Edits to a minibinder against the pre-tape measure chaperone protein

Target, the pre-tape measure chaperone protein (possibly one domain of it): MTDKIKIDMLDLFSTDRESEEAGVWIYLDEAEQTGFKIRALGAKAVLDLREELTKKYQSLIRAGGKLPDEKVEEINLKVIAGGVLADWKGIIVGGEEIPYSAEAAYTVLSNPKLGKMSAFIAQHSMDAQNYRDDAREDAAKN

Starting binder, 80 residues: SKTVQELVKEASKRIDDALVGQKYTNEESREVAAEVMREIIREHGVTLEELKQILFLLMVQLSLYGVDPIKLFKILKKDY

Here is the predicted structure of the unmutated complex.
Amino acid sequence: MTDKIKIDMLDLFSTDRESEEAGVWIYLDEAEQTGFKIRALGAKAVLDLREELTKKYQSLIRAGGKLPDEKVEEINLKVIAGGVLADWKGIIVGGEEIPYSAEAAYTVLSNPKLGKMSAFIAQHSMDAQNYRDDAREDAAKN
Amino acid sequence: SKTVQELVKEASKRIDDALVGQKYTNEESREVAAEVMREIIREHGVTLEELKQILFLLMVQLSLYGVDPIKLFKILKKDY
Repeated sequence: MTDKIKIDMLDLFSTDRESEEAGVWIYLDEAEQTGFKIRALGAKAVLDLREELTKKYQSLIRAGGKLPDEKVEEINLKVIAGGVLADWKGIIVGGEEIPYSAEAAYTVLSNPKLGKMSAFIAQHSMDAQNYRDDAREDAAKN
Repeated sequence: SKTVQELVKEASKRIDDALVGQKYTNEESREVAAEVMREIIREHGVTLEELKQILFLLMVQLSLYGVDPIKLFKILKKDY
């Protein structure tokens, strides 16, 4: 019966460079009406946003200064909201559907009642990055 | 044994202690952070999955010091 399972997941779901930069949809339902479009942690958009938001503080840090924990968390949420998260659909908070934007995502993810939402997005971003890295490492060893 | 949150706090403090006020290149800072993390991994028996979570939670702090968290993870992953 199972010889018919010949669909290589890399052939079916493999991303090219453009898809890696755009992100991959992770849906919460079978109808694909609720979900997040998530970039791998190493995608250029994520790296560029993180660098943009941290670069202006590097001289402060090197001079012996330190950002408050609250500012570090703020920057982390901005990187998730506008870099890791590329889009969403069907996101309803308090009965209201909220269209994606980086600002809207930051506001939603800053809600202390929704802290697990940012962790969910981050986990999928790390899993995507690890898959890319493991596949590349395996190819190099073979 | 320590939770991921406790390990992140320890790593955050030790990274700050090692890097604050230093005039390192980004590569030098990465090497220093790698040595700090290797000590923590050895001291607490940090698993690869815990390391992923720790570095994600430290990514902004590392970036503030000019340390690329993806390159740091690749260096540390070789020890597993």

The site was mostly helical. Target Leu41, Val79, Ile80, Val84 and Ala122 formed a nonpolar patch near Arg50 and Asn76, while Gln123, Asp127, Asp133 and Asp134 offered polar and acidic partners. The binder lay against the site mainly through helix 3, with further contacts from helices 1 and 4. All structures and outcomes here were computed by a structure prediction model, and real binding may differ. Each design was made from the best one so far, called the parent.

The first design was Val20→Ala + Leu64→Phe. Val20, in a loop, had touched target Gly64, and Leu64, on helix 3, had rested against target Thr54, Ile61 and Leu67. The design scored below the parent and was dropped. It could not be placed reliably on the target, so crowding by the larger ring was only a possibility.

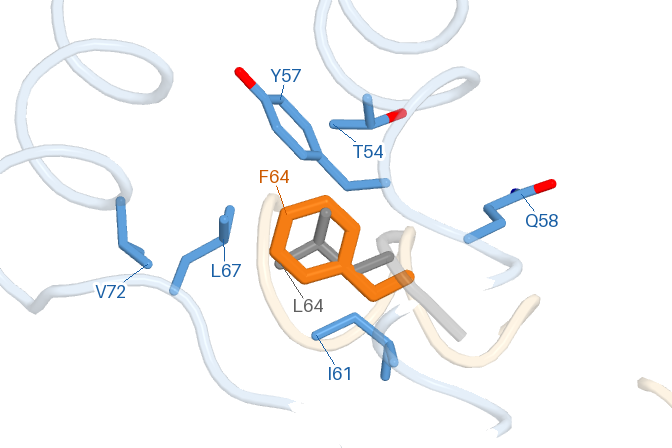
Binder Leu64→Phe near target Thr54, Ile61 and Leu67, with the old side chain gray, the new one orange and target residues blue. In every panel, a dashed line is a polar contact in that particular model; the text goes by what most predictions agree on, which may be fewer bonds.

Val32→Ile + Val36→Ile enlarged two helix 2 residues that had no stable contact with the target. The pair was predicted to improve binding and became the parent. Neither isoleucine reached the target, but binder Lys74 now met target Asp133. The added methyl groups may have adjusted the binder's own packing, an indirect effect that the contacts could not establish.

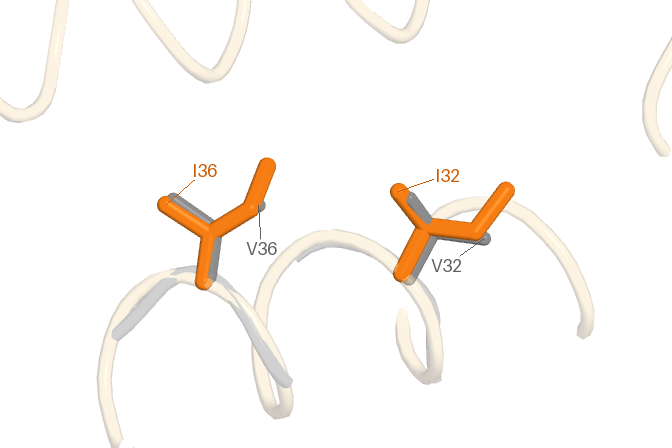
Binder Val32→Ile + Val36→Ile, with the old binder laid onto the new pose and no target residue close enough to draw.

Lys52→Arg + Gln61→His altered helix 3, where Lys52 had lain against target Met126 and formed a salt bridge with Asp127, and Gln61 had grazed target Val72. Predicted affinity decreased. Arg52 only brushed the lysine's partners, His61 made no lasting contact, and helix 4 lost contacts with target Gln129, Asn130 and Asp133. Arginine kept the charge, but its broader tip may have fitted less well.

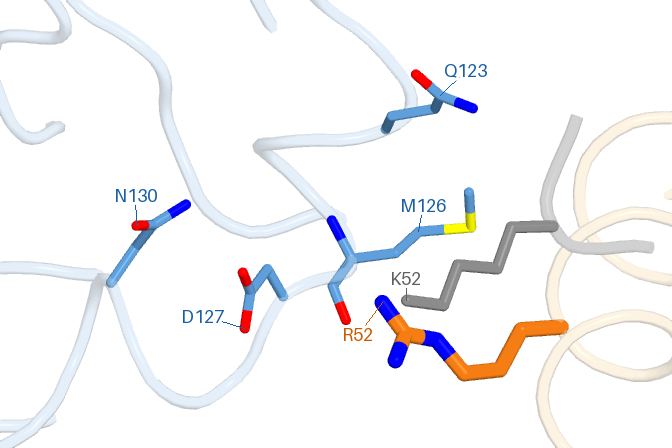
Binder Lys52→Arg beside target Gln123, Met126, Asp127 and Asn130.

Leu64→Tyr + Lys74→Tyr replaced the leucine lying against target Thr54 and Ile61 and the lysine beside target Asp133. This was a far poorer predicted binder, with no dependable bound arrangement. Extra bulk at position 64, or loss of a positive charge near an aspartate, could have been responsible.

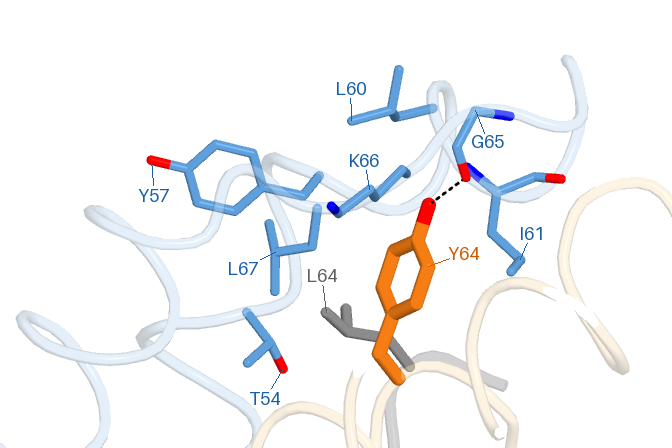
Binder Leu64→Tyr among target Thr54, Tyr57, Ile61 and Leu67.

Lys52→His + Met59→Ser changed the lysine paired with target Asp127 and a helix 3 methionine that contacted target Leu41, Arg50 and Val79. The edits were predicted to impair binding, and the binder's placement became uncertain. A mostly neutral histidine would probably weaken the salt bridge, and serine would cover little of the nonpolar patch.

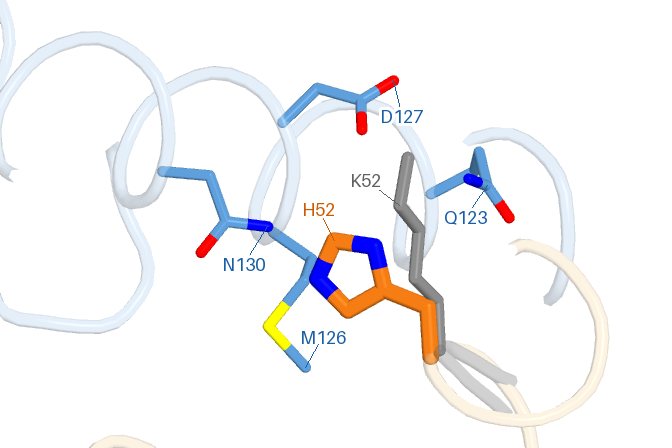
Binder Lys52→His near target Met126 and Asp127, with the variant laid onto the parent's pose.

Phe56→Asp + Phe73→Lys exchanged two rings for charges. Phe56, on helix 3, had sat against target Leu41, Ile80, Val84 and Ala122, and Phe73, on helix 4, against target Met126 and Asn130. The design scored far below the parent and gave no trustworthy pose. Burying a carboxylate among nonpolar groups is costly, making Asp56 a plausible cause, though Lys73 may have contributed.

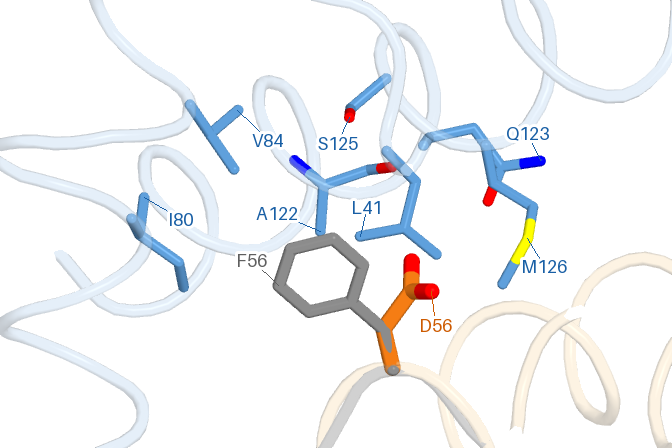
Binder Phe56→Asp near target Leu41, Ile80, Val84 and Ala122, with the variant laid onto the parent's pose.

Asp16→Glu + Lys52→Arg kept both charges. Asp16, on helix 1, had formed a salt bridge with target Lys66 while lying near the like-charged Asp69, and Lys52 had paired with target Asp127. Predicted affinity decreased. Both bridges disappeared, as did the contact of binder Lys74 with target Asp133, although Arg52 still touched target Met126. These ion pairs seemed to depend on length and shape as well as charge.

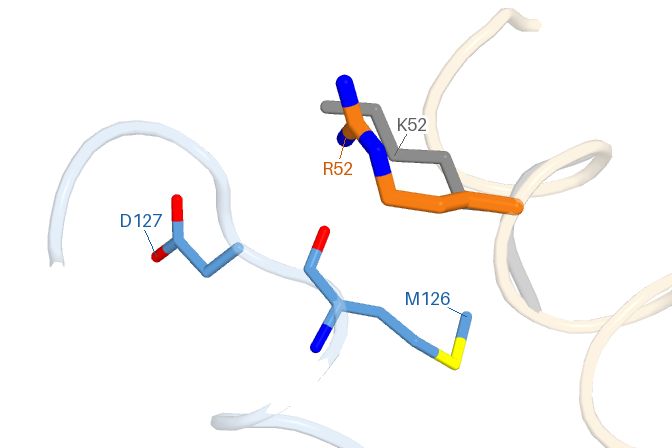
Binder Lys52→Arg beside target Met126 and Asp127, with the old binder laid onto the new pose.

Phe56→Gly + Ser63→Thr removed the ring from the target's nonpolar patch and added a methyl group to the helix 3 serine that hydrogen-bonded to target Arg50. Predicted affinity increased greatly, and this design became the parent. The Gly56 backbone hydrogen-bonded to target Asn76, while Thr63 kept the bond to Arg50 and also leaned against it. Binder Gln5 bonded to the backbone of target Gly115, and binder Lys52 and Gln53 settled against target Asp127 and Ala119, respectively. Contacts with target Ile61, Gly64 and Val72 receded. Losing the ring may have let helix 3 seat differently, but neither edit was tested alone.

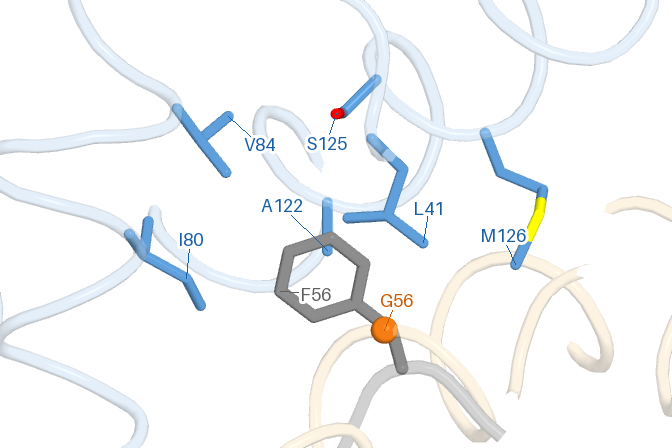
Binder Phe56→Gly facing target Leu41, Ile80, Val84 and Ala122.

Val20→Tyr + Met59→Leu came next. In the new parent, Val20 only skimmed target Gly64 and Lys66, whereas Met59 touched target Leu41, Arg50, Asn76, Val79 and Ile80. The result was a poorer predicted binder. Tyr20 bonded to the backbone of target Gly64, but Leu59 kept only its backbone bond to Asn76, and binder Gly56 and Thr63 lost their hydrogen bonds. Branched leucine probably could not follow the path of the flexible methionine.

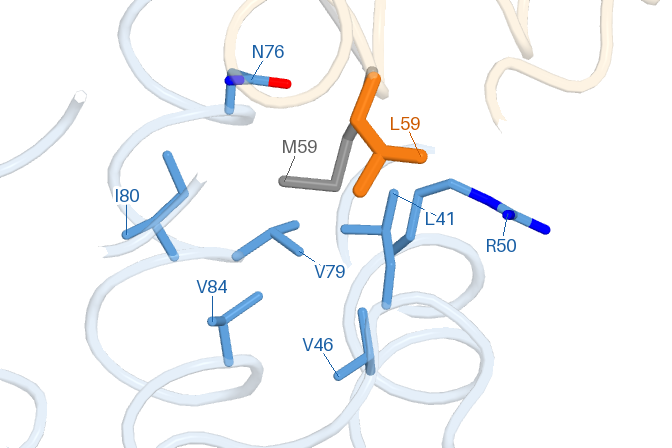
Binder Met59→Leu among target Leu41, Arg50, Asn76, Val79 and Ile80.

Val20→His + Met59→Phe put rings in place of the same lightly engaged valine and widely engaged methionine. It scored below the parent. His20 bonded to the backbone of target Gly64, and Phe59 reached target Leu41, Val46, Arg50 and Val79 but gave up Asn76 and Ile80. Binder Gly56 also lost its bond to Asn76, suggesting that the rigid phenyl ring displaced helix 3.

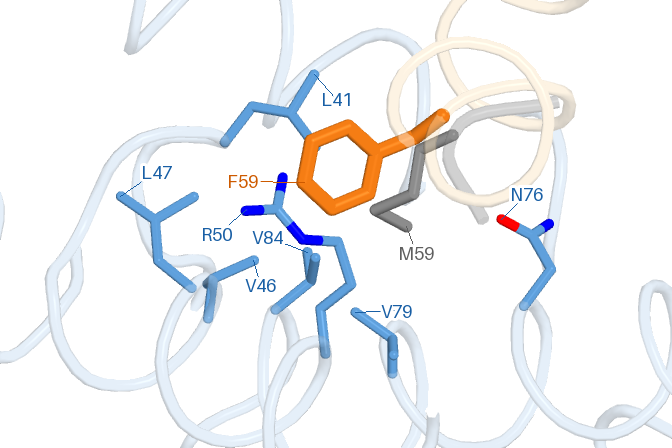
Binder Met59→Phe among target Leu41, Val46, Arg50 and Val79.

Gln53→Glu + Leu58→Arg added charges to helix 3. Gln53 had touched target Ala119 and hydrogen-bonded to Gln123, while Leu58 had scarcely reached target Asn76. Predicted binding was essentially unchanged, and the parent was kept. Arg58 formed salt bridges with target Asp69 and Glu73, and Glu53 stayed in contact but lost its hydrogen bond. Gains and losses may have cancelled.

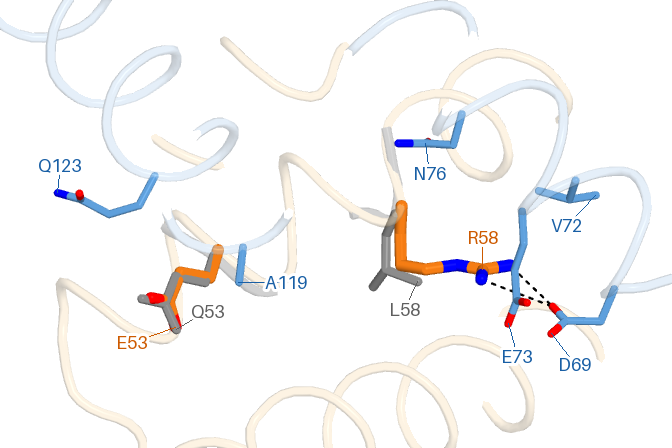
Binder Gln53→Glu + Leu58→Arg with target Asp69, Glu73, Ala119 and Gln123.

Leu57→Tyr + Met59→Ser changed the methionine on the nonpolar patch and a leucine that lay against target Ser118 and Ala119, its backbone bonded to Asn76. The pair was predicted to impair binding severely. Tyr57 added hydrogen bonds to target Gly115, Ser118 and Ala119, but Ser59 hardly reached the patch, and binder Gly56 and Val60 lost their backbone bonds to Asn76. The new polar contacts apparently could not make up for these losses.

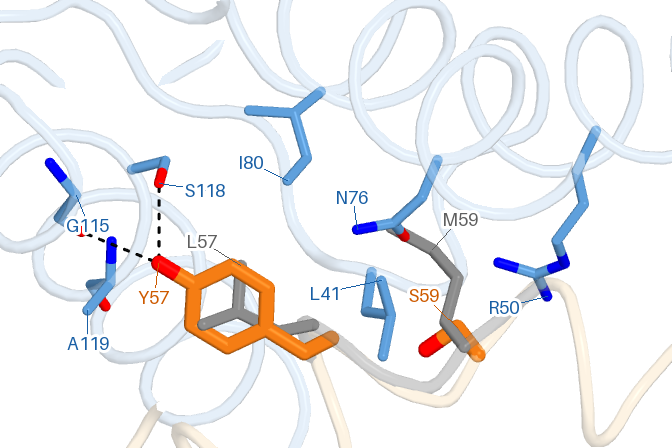
Binder Leu57→Tyr + Met59→Ser with target Leu41, Arg50, Asn76, Ser118 and Ala119.

Ile32→Val + Lys77→Glu undid an earlier edit away from the interface and reversed the helix 4 charge paired with target Asp134. The design scored about level with the parent and was not carried forward. The salt bridge and several helix 4 contacts vanished, while binder Lys23 bonded to the backbone of target Arg62 and binder Leu55 met target Met126. The bridge was perhaps worth little, or was offset by these gains.

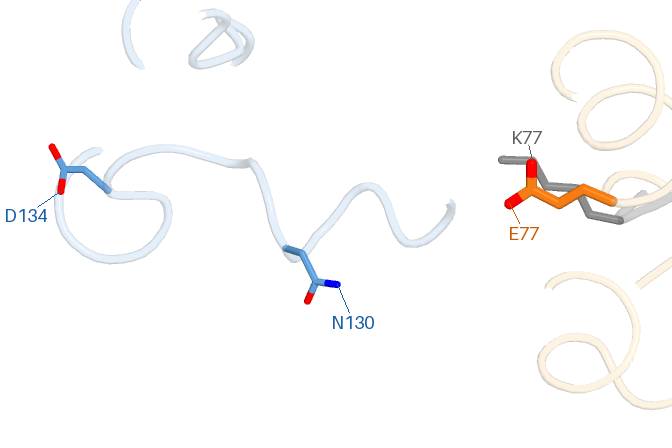
Binder Lys77→Glu near target Asn130 and Asp134.

Val60→Ser + Lys77→Ser replaced a helix 3 valine nestled against target Ile75 and Asn76, along with the lysine bridging to target Asp134. Predicted affinity decreased sharply. Ser60 kept the valine's neighbours and added a hydrogen bond to Asn76, but binder Met59 lost its backbone bond there and Ser77 had no steady partner. Since losing the Lys77 bridge had been tolerated before, removal of valine's nonpolar surface was the likelier cause.

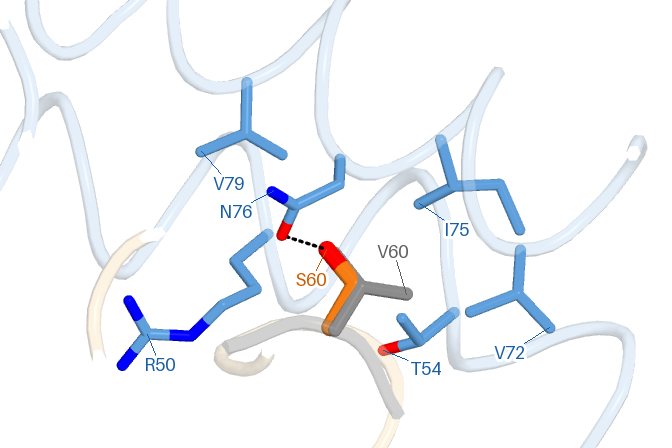
Binder Val60→Ser beside target Val72, Ile75, Asn76 and Val79.

Gly56→His + Val60→Tyr enlarged two residues whose backbones bonded to target Asn76, with the valine also touching Ile75. This was a much poorer predicted binder, and how it would sit on the target was unresolved. Two rings may have been too bulky for this closely fitted face of helix 3.

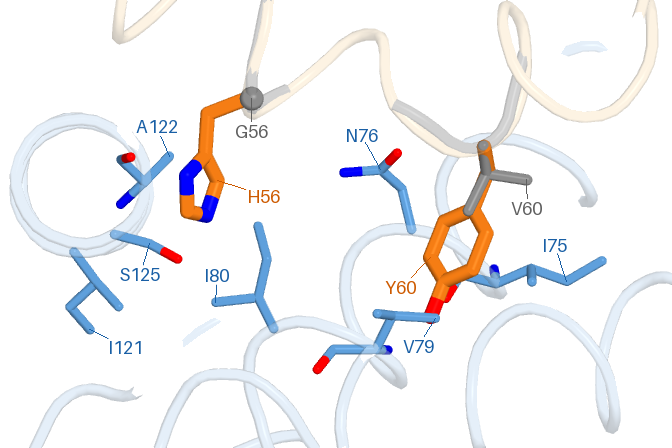
Binder Gly56→His + Val60→Tyr near target Ile75, Asn76, Ile80 and Ala122, with the variant laid onto the parent's pose.

Gly56→His + Leu58→Asn combined the same glycine replacement with an edit to the leucine at the fringe of target Asn76. It scored far below the parent. Asn58 stayed marginal, while His56 filled the patch once held by Phe56 and hydrogen-bonded to target Ser125, but lacked the backbone bond to Asn76. As with phenylalanine, filling this space seemed less useful than letting the backbone approach.

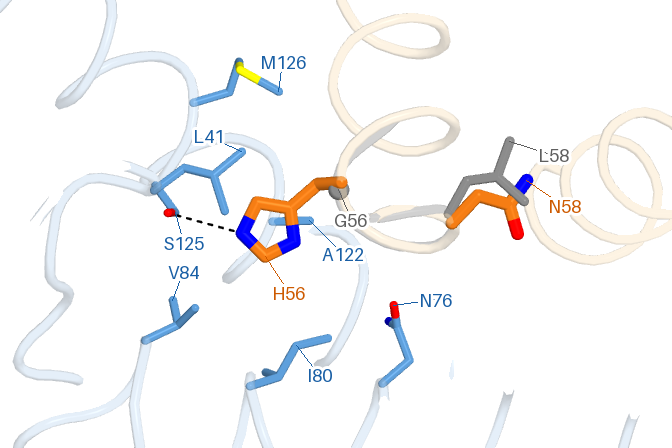
Binder Gly56→His + Leu58→Asn with target Leu41, Asn76, Ile80, Ala122 and Ser125.

Leu58→Ile + Met59→Arg changed that fringe leucine and the methionine spanning target Leu41, Arg50, Val79 and Ile80. The edits were predicted to impair binding greatly. Ile58 remained peripheral. Arg59 touched target Leu41 and bonded to Ser125, but the other methionine contacts were gone, along with the hydrogen bonds of binder Gly56 and Thr63. A positive charge probably suited neither the nonpolar patch nor the nearby target Arg50.

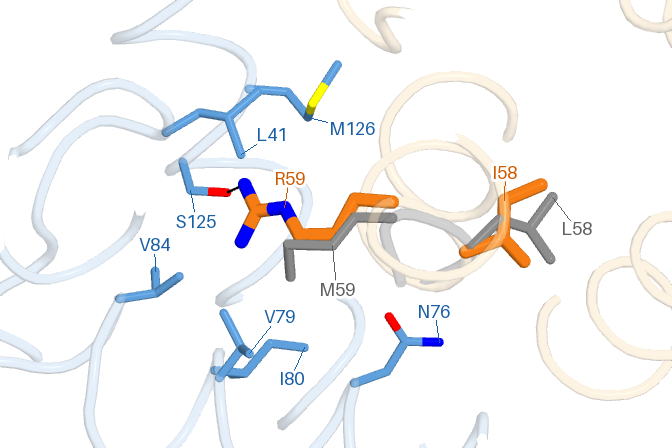
Binder Leu58→Ile + Met59→Arg with target Leu41, Asn76, Val79, Ile80 and Ser125.

Val20→Phe + Thr63→Tyr replaced the loop valine near target Gly64 and Lys66 and the threonine bonded to target Arg50. Predicted affinity stayed about the same, and the parent was retained. Phe20 lay against target Gly65 and Lys66, and Tyr63 against target Arg50 and Thr54 without the hydrogen bond. The added surface may have balanced the loss of that bond and of several binder Met59 contacts.

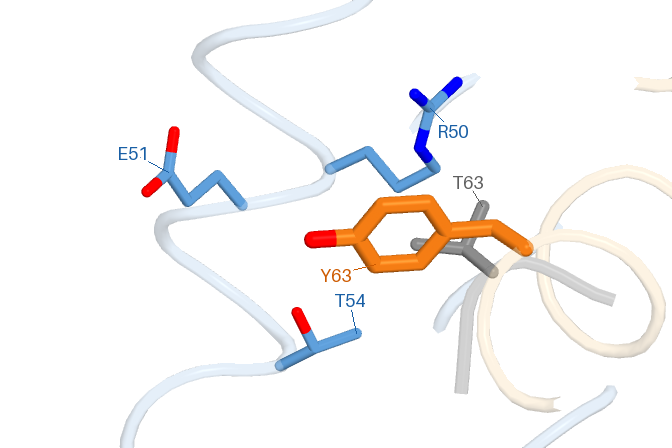
Binder Thr63→Tyr beside target Arg50, Glu51 and Thr54.

The best design overall carried Val32→Ile + Val36→Ile + Phe56→Gly + Ser63→Thr. It scored far above the starting binder, and its interface was predicted with confidence.

Final sequence: SKTVQELVKEASKRIDDALVGQKYTNEESREIAAEIMREIIREHGVTLEELKQILGLLMVQLTLYGVDPIKLFKILKKDY

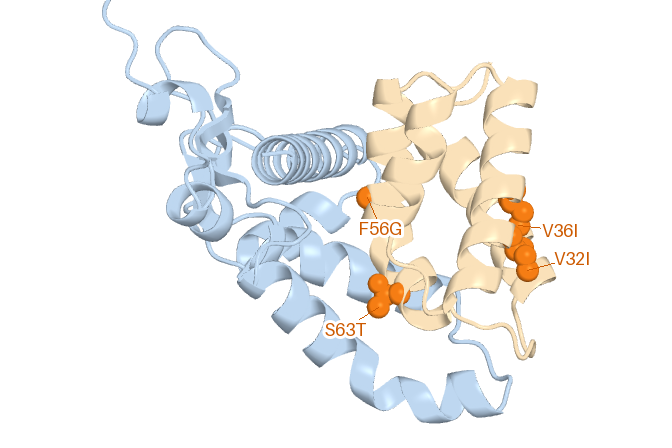
The final complex, with the target pale blue, the binder pale orange and side chains that differ from the start as orange spheres.

The predictions favored a binder whose helix 3 lay close to target Asn76, bonding to it through the backbone at positions 56, 57, 59 and 60. The preferred residues were glycine at 56, flexible nonpolar methionine at 59 and compact nonpolar valine at 60. Around them, the best design had Lys52 and Asp16 paired with target Asp127 and Lys66, Leu64 against target Thr54 and Ile61, Thr63 bonded to target Arg50, and isoleucines at 32 and 36 away from the interface. Binder positions 20, 53, 58, 63 and 77 appeared more tolerant. Because edits came in pairs, these assignments remained inferences. The predictions argued against rings or a charge at 56, serine or a large ring at 60, aromatics at 64, and every replacement tried for Lys52 or Met59. Extra hydrogen bonds elsewhere did not rescue predicted binding when the fit around target Asn76 was disturbed.